The target is a MerR family transcriptional regulator from Chromatiaceae, or possibly one domain of it.

Target sequence: MPESFTNDALVTQPQLKRITGNVSDMTIWRWRRAGLLPEPTNIRGRNYWRARDVHAVLNRLMAQGAMAA

Starting nanobody, numbered sequentially along the chain: QVQLVESGGGSVQAGGSLRLSCAASGYTLSNILVGWFRQAPGKEREGVAALTGGGSIKYYADSVKGRFTVSLDNAKNTVYLQMNSLKPEDTALYYCAAFIEDSDGDDGGYGRWYWGQGTQVTVSA

Backbone model:
């Protein structure tokens, strides 16, 4: 469960994609460029985010939906 | 083009139950972010429940936790919202929506929500 992780737990890019509905790596890159997702920590070529950042993205997607129409 | 059709709305007394359905065509719902939203008269639309990961990851607004359950039937390409212990405050137009990355949409490559027409839920005291 994403909420069972501490806010400092690390989330991989595949996990982030699964949580956001299997968006492409290009969409993740676009979100980073647009400031919708903070820059990751890169460790040995792999991108990681804190769980708090991933929860914030999900909340932003739901809030975007709430404002749509 | 994805199409979402909600059904199952109606009138019920407080404490009752309803089950909403959202049948999708033109896109497979498995493994994408699918959500239920609602808009009460005079209020802004709000997120109620969502699922992703083929139904293994679920999200609920605090106001509905423990009362509402979202689920996915892959064979029918249909998402459900089981609403139990309904309260007058749950009265709203309920919408199904899917978050889809679509090159033909006006999403700019960021993904966007695609919406059903909504189904009315009315809970009387």
């Amino acid at each position: 469960m994403p909420e069972s992780f501490t806010n400092d737990a690390l989330v991989t890019q595949p996990q982030l994609k699964r949580i956001t509905g299997n968006v492409s790596d290009m969409t993740i890159w676009r979100w980073r460029r647009a400031g919708l997702l903070p820059e990751p920590t890169n460790i040995r070529g792999r991108n990681y985010w804190r769980a708090r950042d991933v929860h914030a993205v999900l909340n932003r997607l739901m809030a975007q939906g709430a404002m749509a129409a | 083009q994805v199409q979402l059709v909600e059904s199952g709305g109606g009138s019920v007394q407080a404490g009752g139950s309803l089950r909403l359905s959202c049948a999708a065509s033109g896109y497979t719902l498995s493994n994408i972010l699918v959500g239920w939203f609602r808009q009460a008269p005079g209020k802004e639309r709000e997120g109620v429940a969502a699922l992703t990961g083929g139904g293994s990851i679920k999200y609920y607004a605090d106001s509905v936790k423990g009362r509402f359950t979202v689920s996915l039937d892959n064979a029918k390409n249909t998402v459900y919202l089981q609403m139990n212990s309904l309260k007058p405050e749950d009265t709203a137009l309920y919408y199904c929506a899917a978050f889809i990355e679509d090159s033909d949409g006006d999403d700019g490559g960021y993904g966007r929500w695609y919406w059903g027409q909504g189904t009315q839920v009315t809970v009387s005291a």

All structures and changes in binding described here are computational predictions, and none has been checked by experiment.

Y110W+W113I ranks far worse than the starting design. In the binder's CDR3, Y110 lies against target R30, W31 and A34, while W113 covers target L61, M62, Q64 and G65 and hydrogen-bonds to the L61 backbone. The variant has no reliably predicted pose, so its contacts cannot be read. Isoleucine lacks tryptophan's broad ring and side-chain hydrogen-bond donor, which makes W113I a plausible culprit, but the two mutations are not separated here.

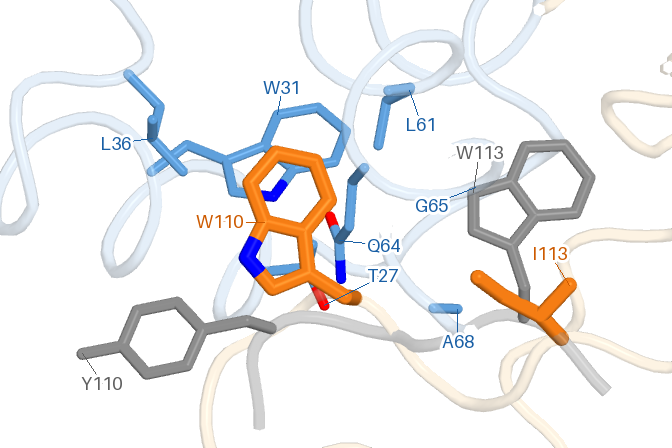
Y110W+W113I near target W31, L61, Q64 and G65, with old side chains in gray, new ones in orange and target residues in blue. The close-ups each come from a single predicted structure, whose polar contacts are dashed; a bond that most other predictions lack is treated as absent in the text.

S56G, in CDR2, ranks about the same as the starting design. The serine hydrogen-bonds to target R18, whereas glycine makes no consistent contact, and binder E101 also loses its packing against target S24. The serine's bond appears dispensable, perhaps because water can readily take its place.

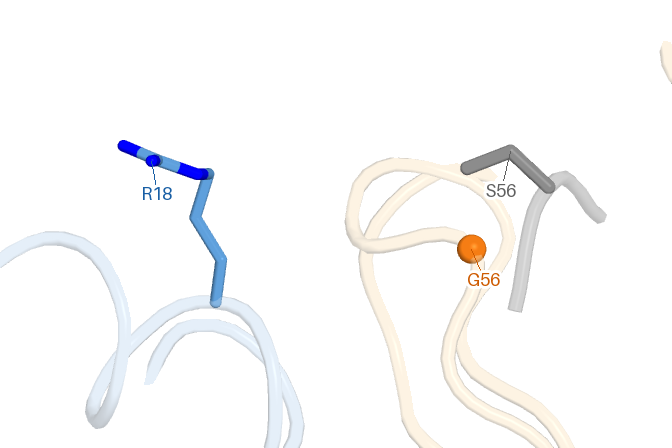
S56G beside target R18.

With G53P+G111L, the design ranks worse. In CDR2, G53 only grazes target R18, and the proline settles against target I19 and G21. In CDR3, G111 brushes target Q64, and the leucine reaches target T27 and W31, while binder Y110 loses its packing with W31. Proline may constrain its loop, or leucine may crowd its neighbor, but neither can be singled out. The starting design stays ahead.

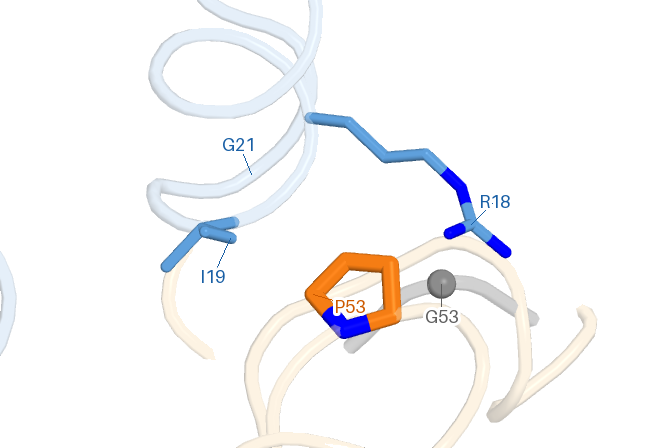
G53P with target R18, I19 and G21.

I100F ranks far better and becomes the running best. The CDR3 isoleucine has no lasting contact with the target, but phenylalanine rests on target G21. Glycine has no side chain, so it leaves a stretch of backbone open for a flat ring to cover, a likely source of the gain.

The effects spread further. Binder Y27 gains a hydrogen bond to target N22, and binder L33 and I57 gain packing with target M62 and L58, respectively. Binder N31 loses its backbone bond to N22, and Y110 loses its packing with target W31. The benefit may therefore owe something to a resettling of the whole interface.

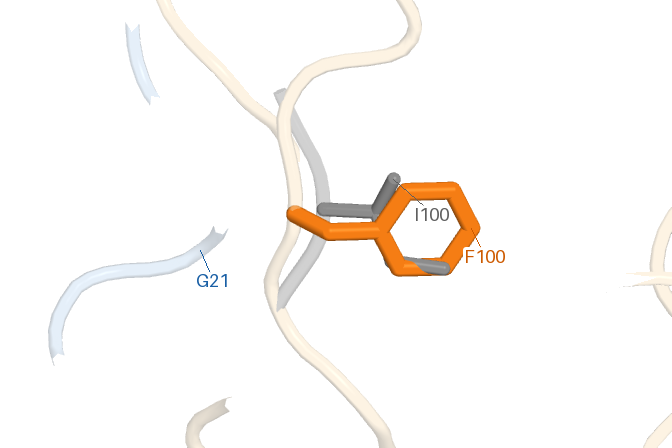
I100F at target G21, with the old binder laid onto the new pose.

G108S leaves the ranking essentially unchanged. The backbone of this CDR3 glycine hydrogen-bonds to target R30, while the serine has no regular partner on the target. That bond seems to contribute little, and the mutation is not kept.

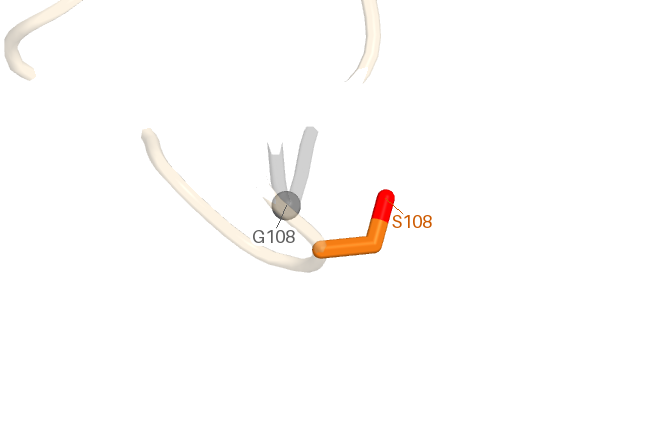
G108S, with no target residue close enough to be drawn.

I32A+T52A ranks better, and both mutations are carried forward. In CDR1, I32 sits against target G21, which alanine only skims. In CDR2, T52 hydrogen-bonds to the backbone of target I19 and packs with I19 and L58; alanine keeps only the L58 contact. Binder I57 now reaches I19, while binder L33 loses target M62. Smaller side chains may let the neighbors fit the hydrophobic surface more comfortably, though the credit belongs to the pair.

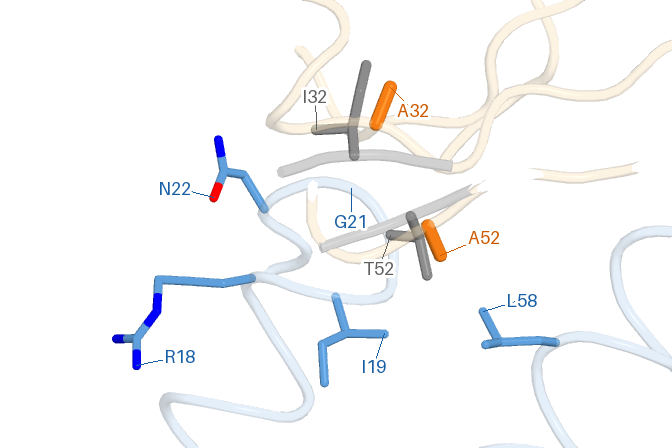
I32A+T52A among target R18, I19, G21, N22 and L58.

E101D ranks worse than the running best. This CDR3 glutamate hydrogen-bonds to target S24 and T27, as well as the S24 backbone, and packs against V23 and S24. Aspartate retains the V23 contact and a backbone-to-backbone bond with target G21, but loses the interactions with S24 and T27. It has the same charge and is one carbon shorter, so reach is probably what matters here.

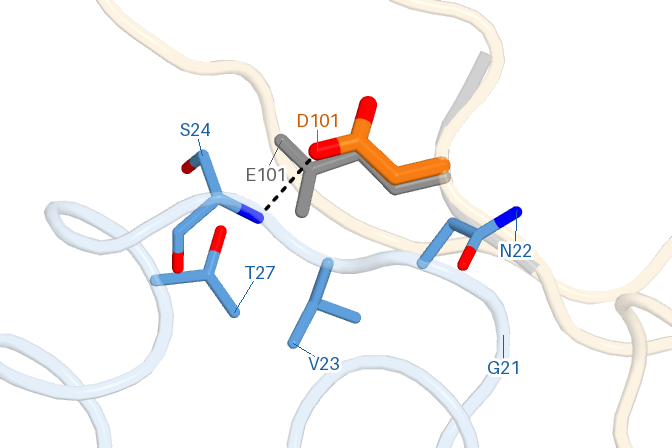
E101D with target G21, V23, S24 and T27.

For L33F, in CDR1, the ranking holds about level. Leucine contacts target L58 and L61, and phenylalanine extends that to M62, while binder S56 loses a backbone hydrogen bond to target S4. This hydrophobic patch appears to accept either side chain without rewarding the larger one, and leucine stays.

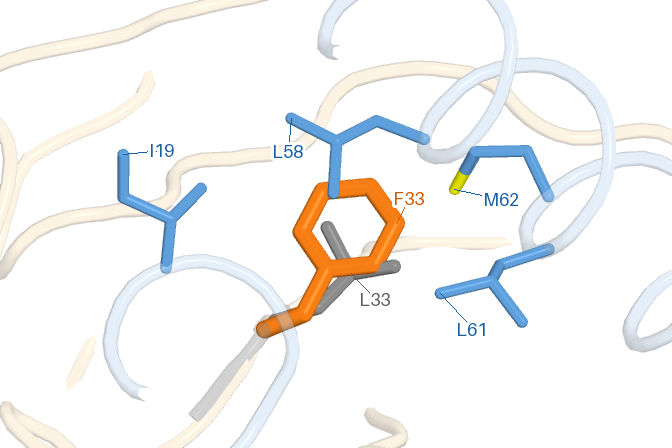
L33F facing target I19, L58, L61 and M62.

The pair I57L+Y110W ranks worse. In CDR2, I57 touches target F5, I19 and L58, and leucine keeps F5 and I19 but lets go of L58. Binder A52 also loses L58, and S56 loses its bond to target S4. Meanwhile, tryptophan at 110 spreads over target R30, W31, A34 and L36, where tyrosine made only light contact. Poorer coverage of L58 could outweigh that added surface, although either mutation might be responsible.

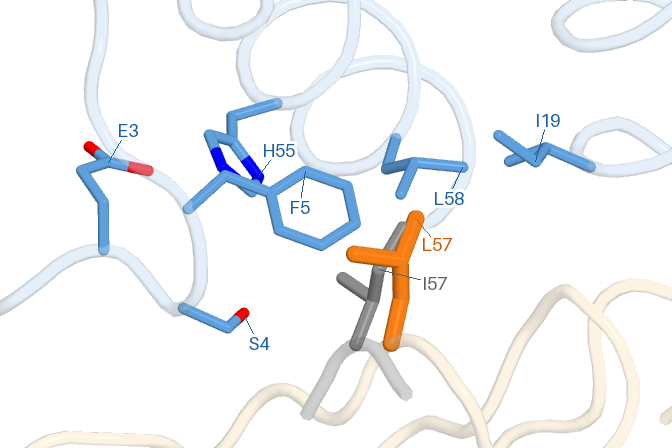
I57L with target F5, I19, H55 and L58.

N31L+L33F ranks on a par with the running best. At binder position 31 in CDR1, asparagine and leucine both just brush target R18, G21 and N22. F33 again adds target M62 to its contacts with L58 and L61, and again the ranking does not benefit.

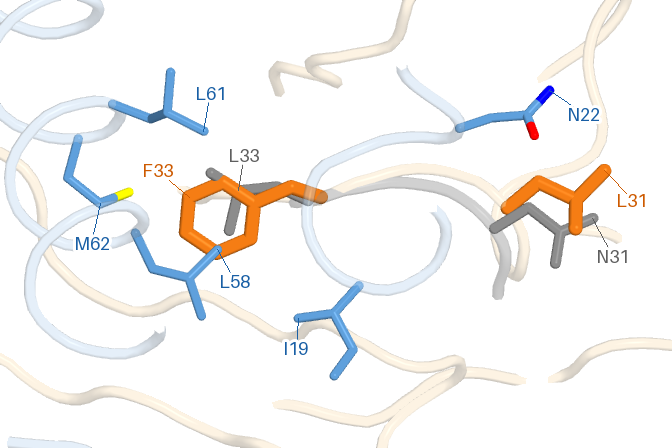
N31L+L33F near target N22, L58, L61 and M62.

On its own, N31L also makes no real difference to the ranking. The leucine stays as loosely engaged with target R18, G21 and N22 as the asparagine, and framework residue R45 of the binder picks up target A69. A hydrophobic side chain probably has too little to bury here to help.

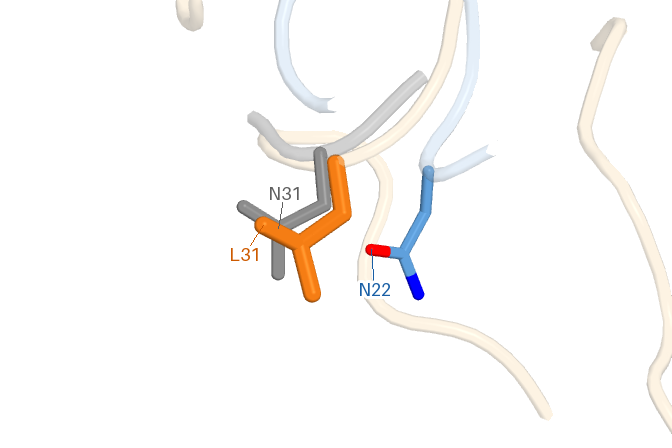
N31L beside target N22.

Y27F, in CDR1, ranks about the same. In this comparison the tyrosine only skirts target G21 and N22, and removing its hydroxyl leaves no persistent contact. Elsewhere, binder L33 gains target M62 and binder S56 loses its bond to target S4. The hydroxyl seems to matter little.

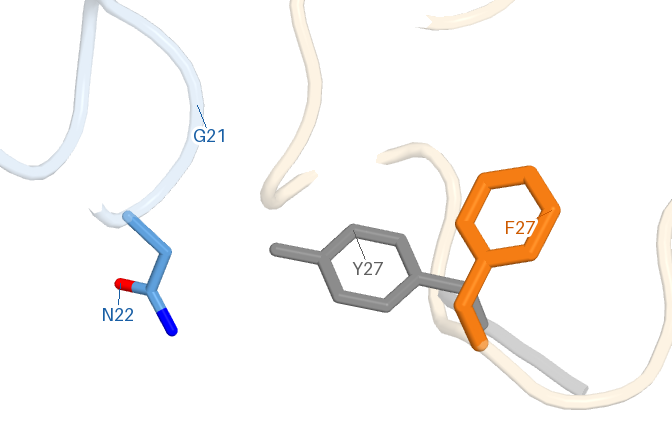
Y27F near target G21 and N22.

G109D brings no clear change in rank. The CDR3 glycine hydrogen-bonds through its backbone to target T27 and R30, whereas aspartate makes only glancing contact with them. A negative charge near arginine might look attractive, but no salt bridge appears in the model.

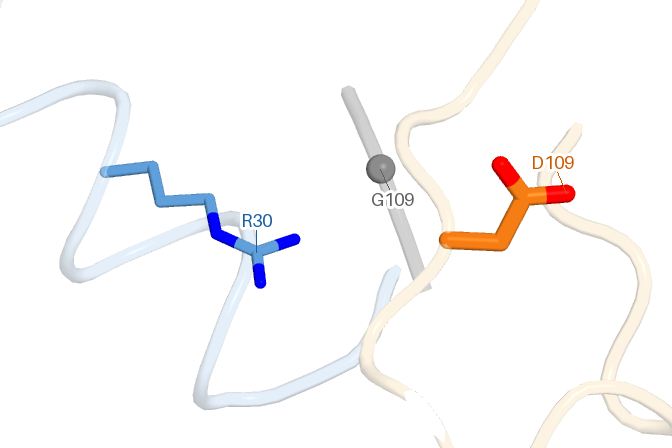
G109D beside target R30.

G109Q likewise ranks level with the running best. Glutamine gives up the same backbone bonds and merely grazes target R30, while binder S56 and I57 lose their contacts with target S4 and F5, respectively. Since both charged and neutral replacements are tolerated, the bonds from position 109 look expendable.

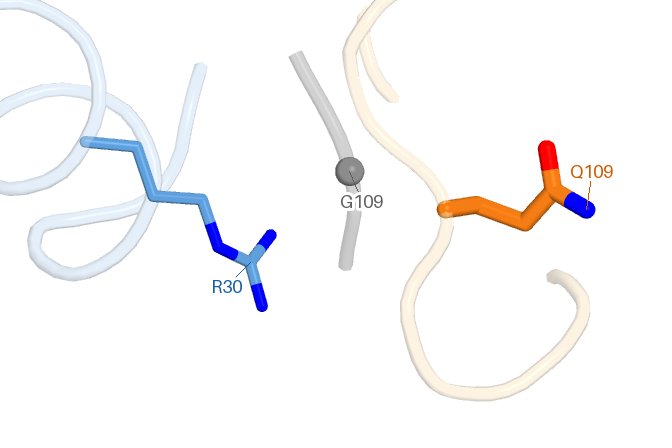
G109Q beside target R30.

F100G ranks worse. The ring on target G21 is gone, and glycine has only faint contact with target T20, G21 and V23. New polar interactions appear: binder N31 and L33 form backbone bonds with target G21 and I19, respectively, and binder D106 forms a salt bridge with target R30. However, binder A52, Y59 and E101 lose their packing with target L58, H55 and S24, in that order. Phenylalanine has now outranked both isoleucine and glycine, suggesting that its ring helps seat the wider interface.

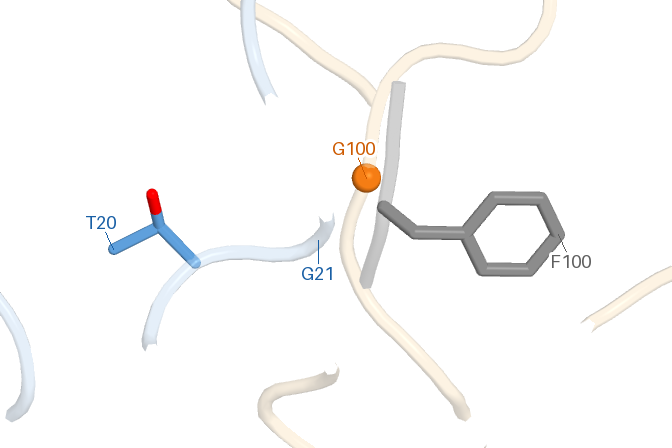
F100G with target T20 and G21.

Combining L33F+S56V gives much the same rank as the running best. F33 once more covers target L58, L61 and M62. Valine at 56 preserves the hydrogen bond to target S4, which is reasonable because that bond uses the binder's backbone. Neither mutation is adopted.

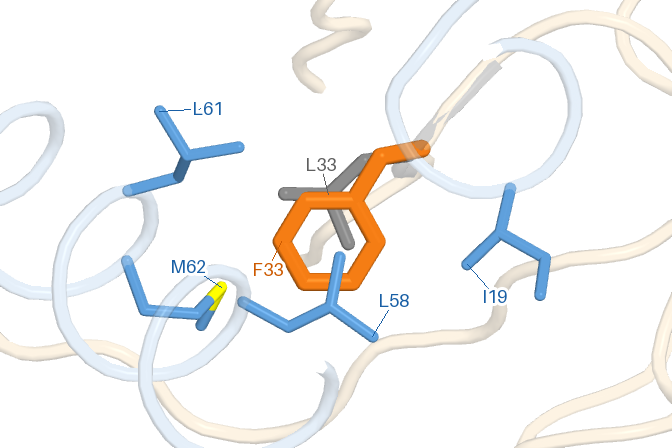
L33F against target I19, L58, L61 and M62.

G111A ranks better and takes over as the running best. The CDR3 glycine lightly touches target T27, and alanine lightly touches target V23 instead. Binder R45 gains packing with target A69, while binder G109 loses its backbone bonds to target T27 and R30. These contacts do not readily explain the improvement. One possibility is that a methyl group steadies this glycine-rich loop without taking up the room that leucine needs.

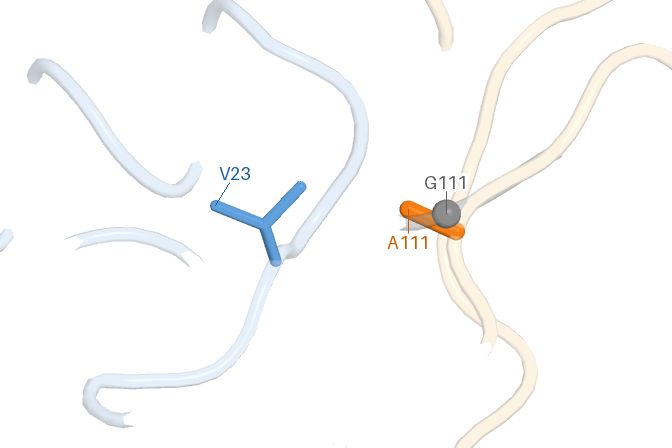
G111A near target V23.

Made on this new background, N31L still ranks about the same. The asparagine now packs against target N22, and leucine loosens that to a light touch on R18, G21 and N22. Binder Y27 also loses its hydrogen bond to N22. These CDR1 contacts again appear to carry little weight, and N31 remains.

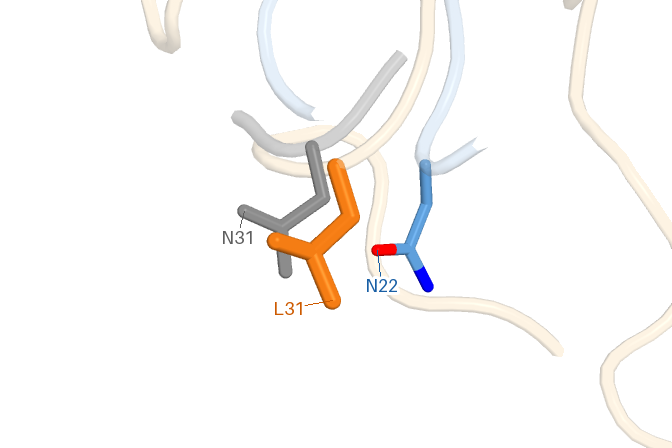
N31L next to target N22.

L33G+A111L ranks far worse. Before the change, binder L33 packs against target L58 and L61, and binder A111 just reaches target V23. Afterward, the pose is too uncertain to assign contacts. Glycine would strip away hydrophobic packing at 33, and leucine could crowd the loop at 111, as it may have done alongside G53P. Either or both could account for the drop.

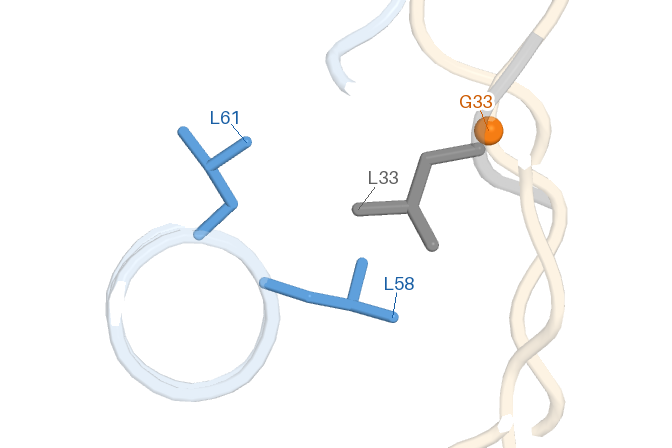
L33G with target L58 and L61.

The best design overall carries I32A+T52A+I100F+G111A. It ranks far better than the starting nanobody, and its interface is predicted with confidence.

Final sequence: QVQLVESGGGSVQAGGSLRLSCAASGYTLSNALVGWFRQAPGKEREGVAALAGGGSIKYYADSVKGRFTVSLDNAKNTVYLQMNSLKPEDTALYYCAAFFEDSDGDDGGYARWYWGQGTQVTVSA

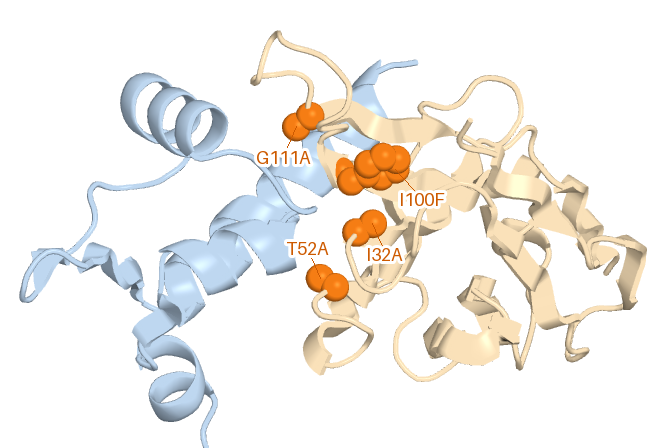
The whole final complex, with the target in pale blue, the binder in pale orange and side chains that differ from the start as orange spheres.

The predictions favor a binder that covers the target's helical surface from L58 to A66 with hydrophobic side chains. Binder L33, A52, I57 and Y59 gather around target L58, with Y59 also hydrogen-bonding to target H55. Binder F99 spans target W31 and L61, W113 covers L61, M62 and G65, and A50, F37, W115 and R45 extend the contact toward the target's C-terminus. Many of these positions were never varied, so their roles rest on the modelled structure. Position 33 accepts leucine or phenylalanine.

At the target's loop from G21 to S24, the preferences are clearest: an aromatic ring at binder position 100 to lie on G21, and glutamate at 101 to reach S24 and nearby T27. Small side chains are favored at binder position 111 and, as a pair, at 32 and 52. The substitutions tried at binder positions 27, 31, 56, 108 and 109 make little difference.

The predictions argue against shortening E101 or removing the ring of F100. They also suggest caution with W113I, L33G, G53P, I57L, Y110W and leucine at 111, though each of these appears only in a pair that ranks lower. Extra contacts alone do not earn a better rank against this target, and they seem a poor trade when they cost packing around L58 or the hydrogen bonds to S24 and T27.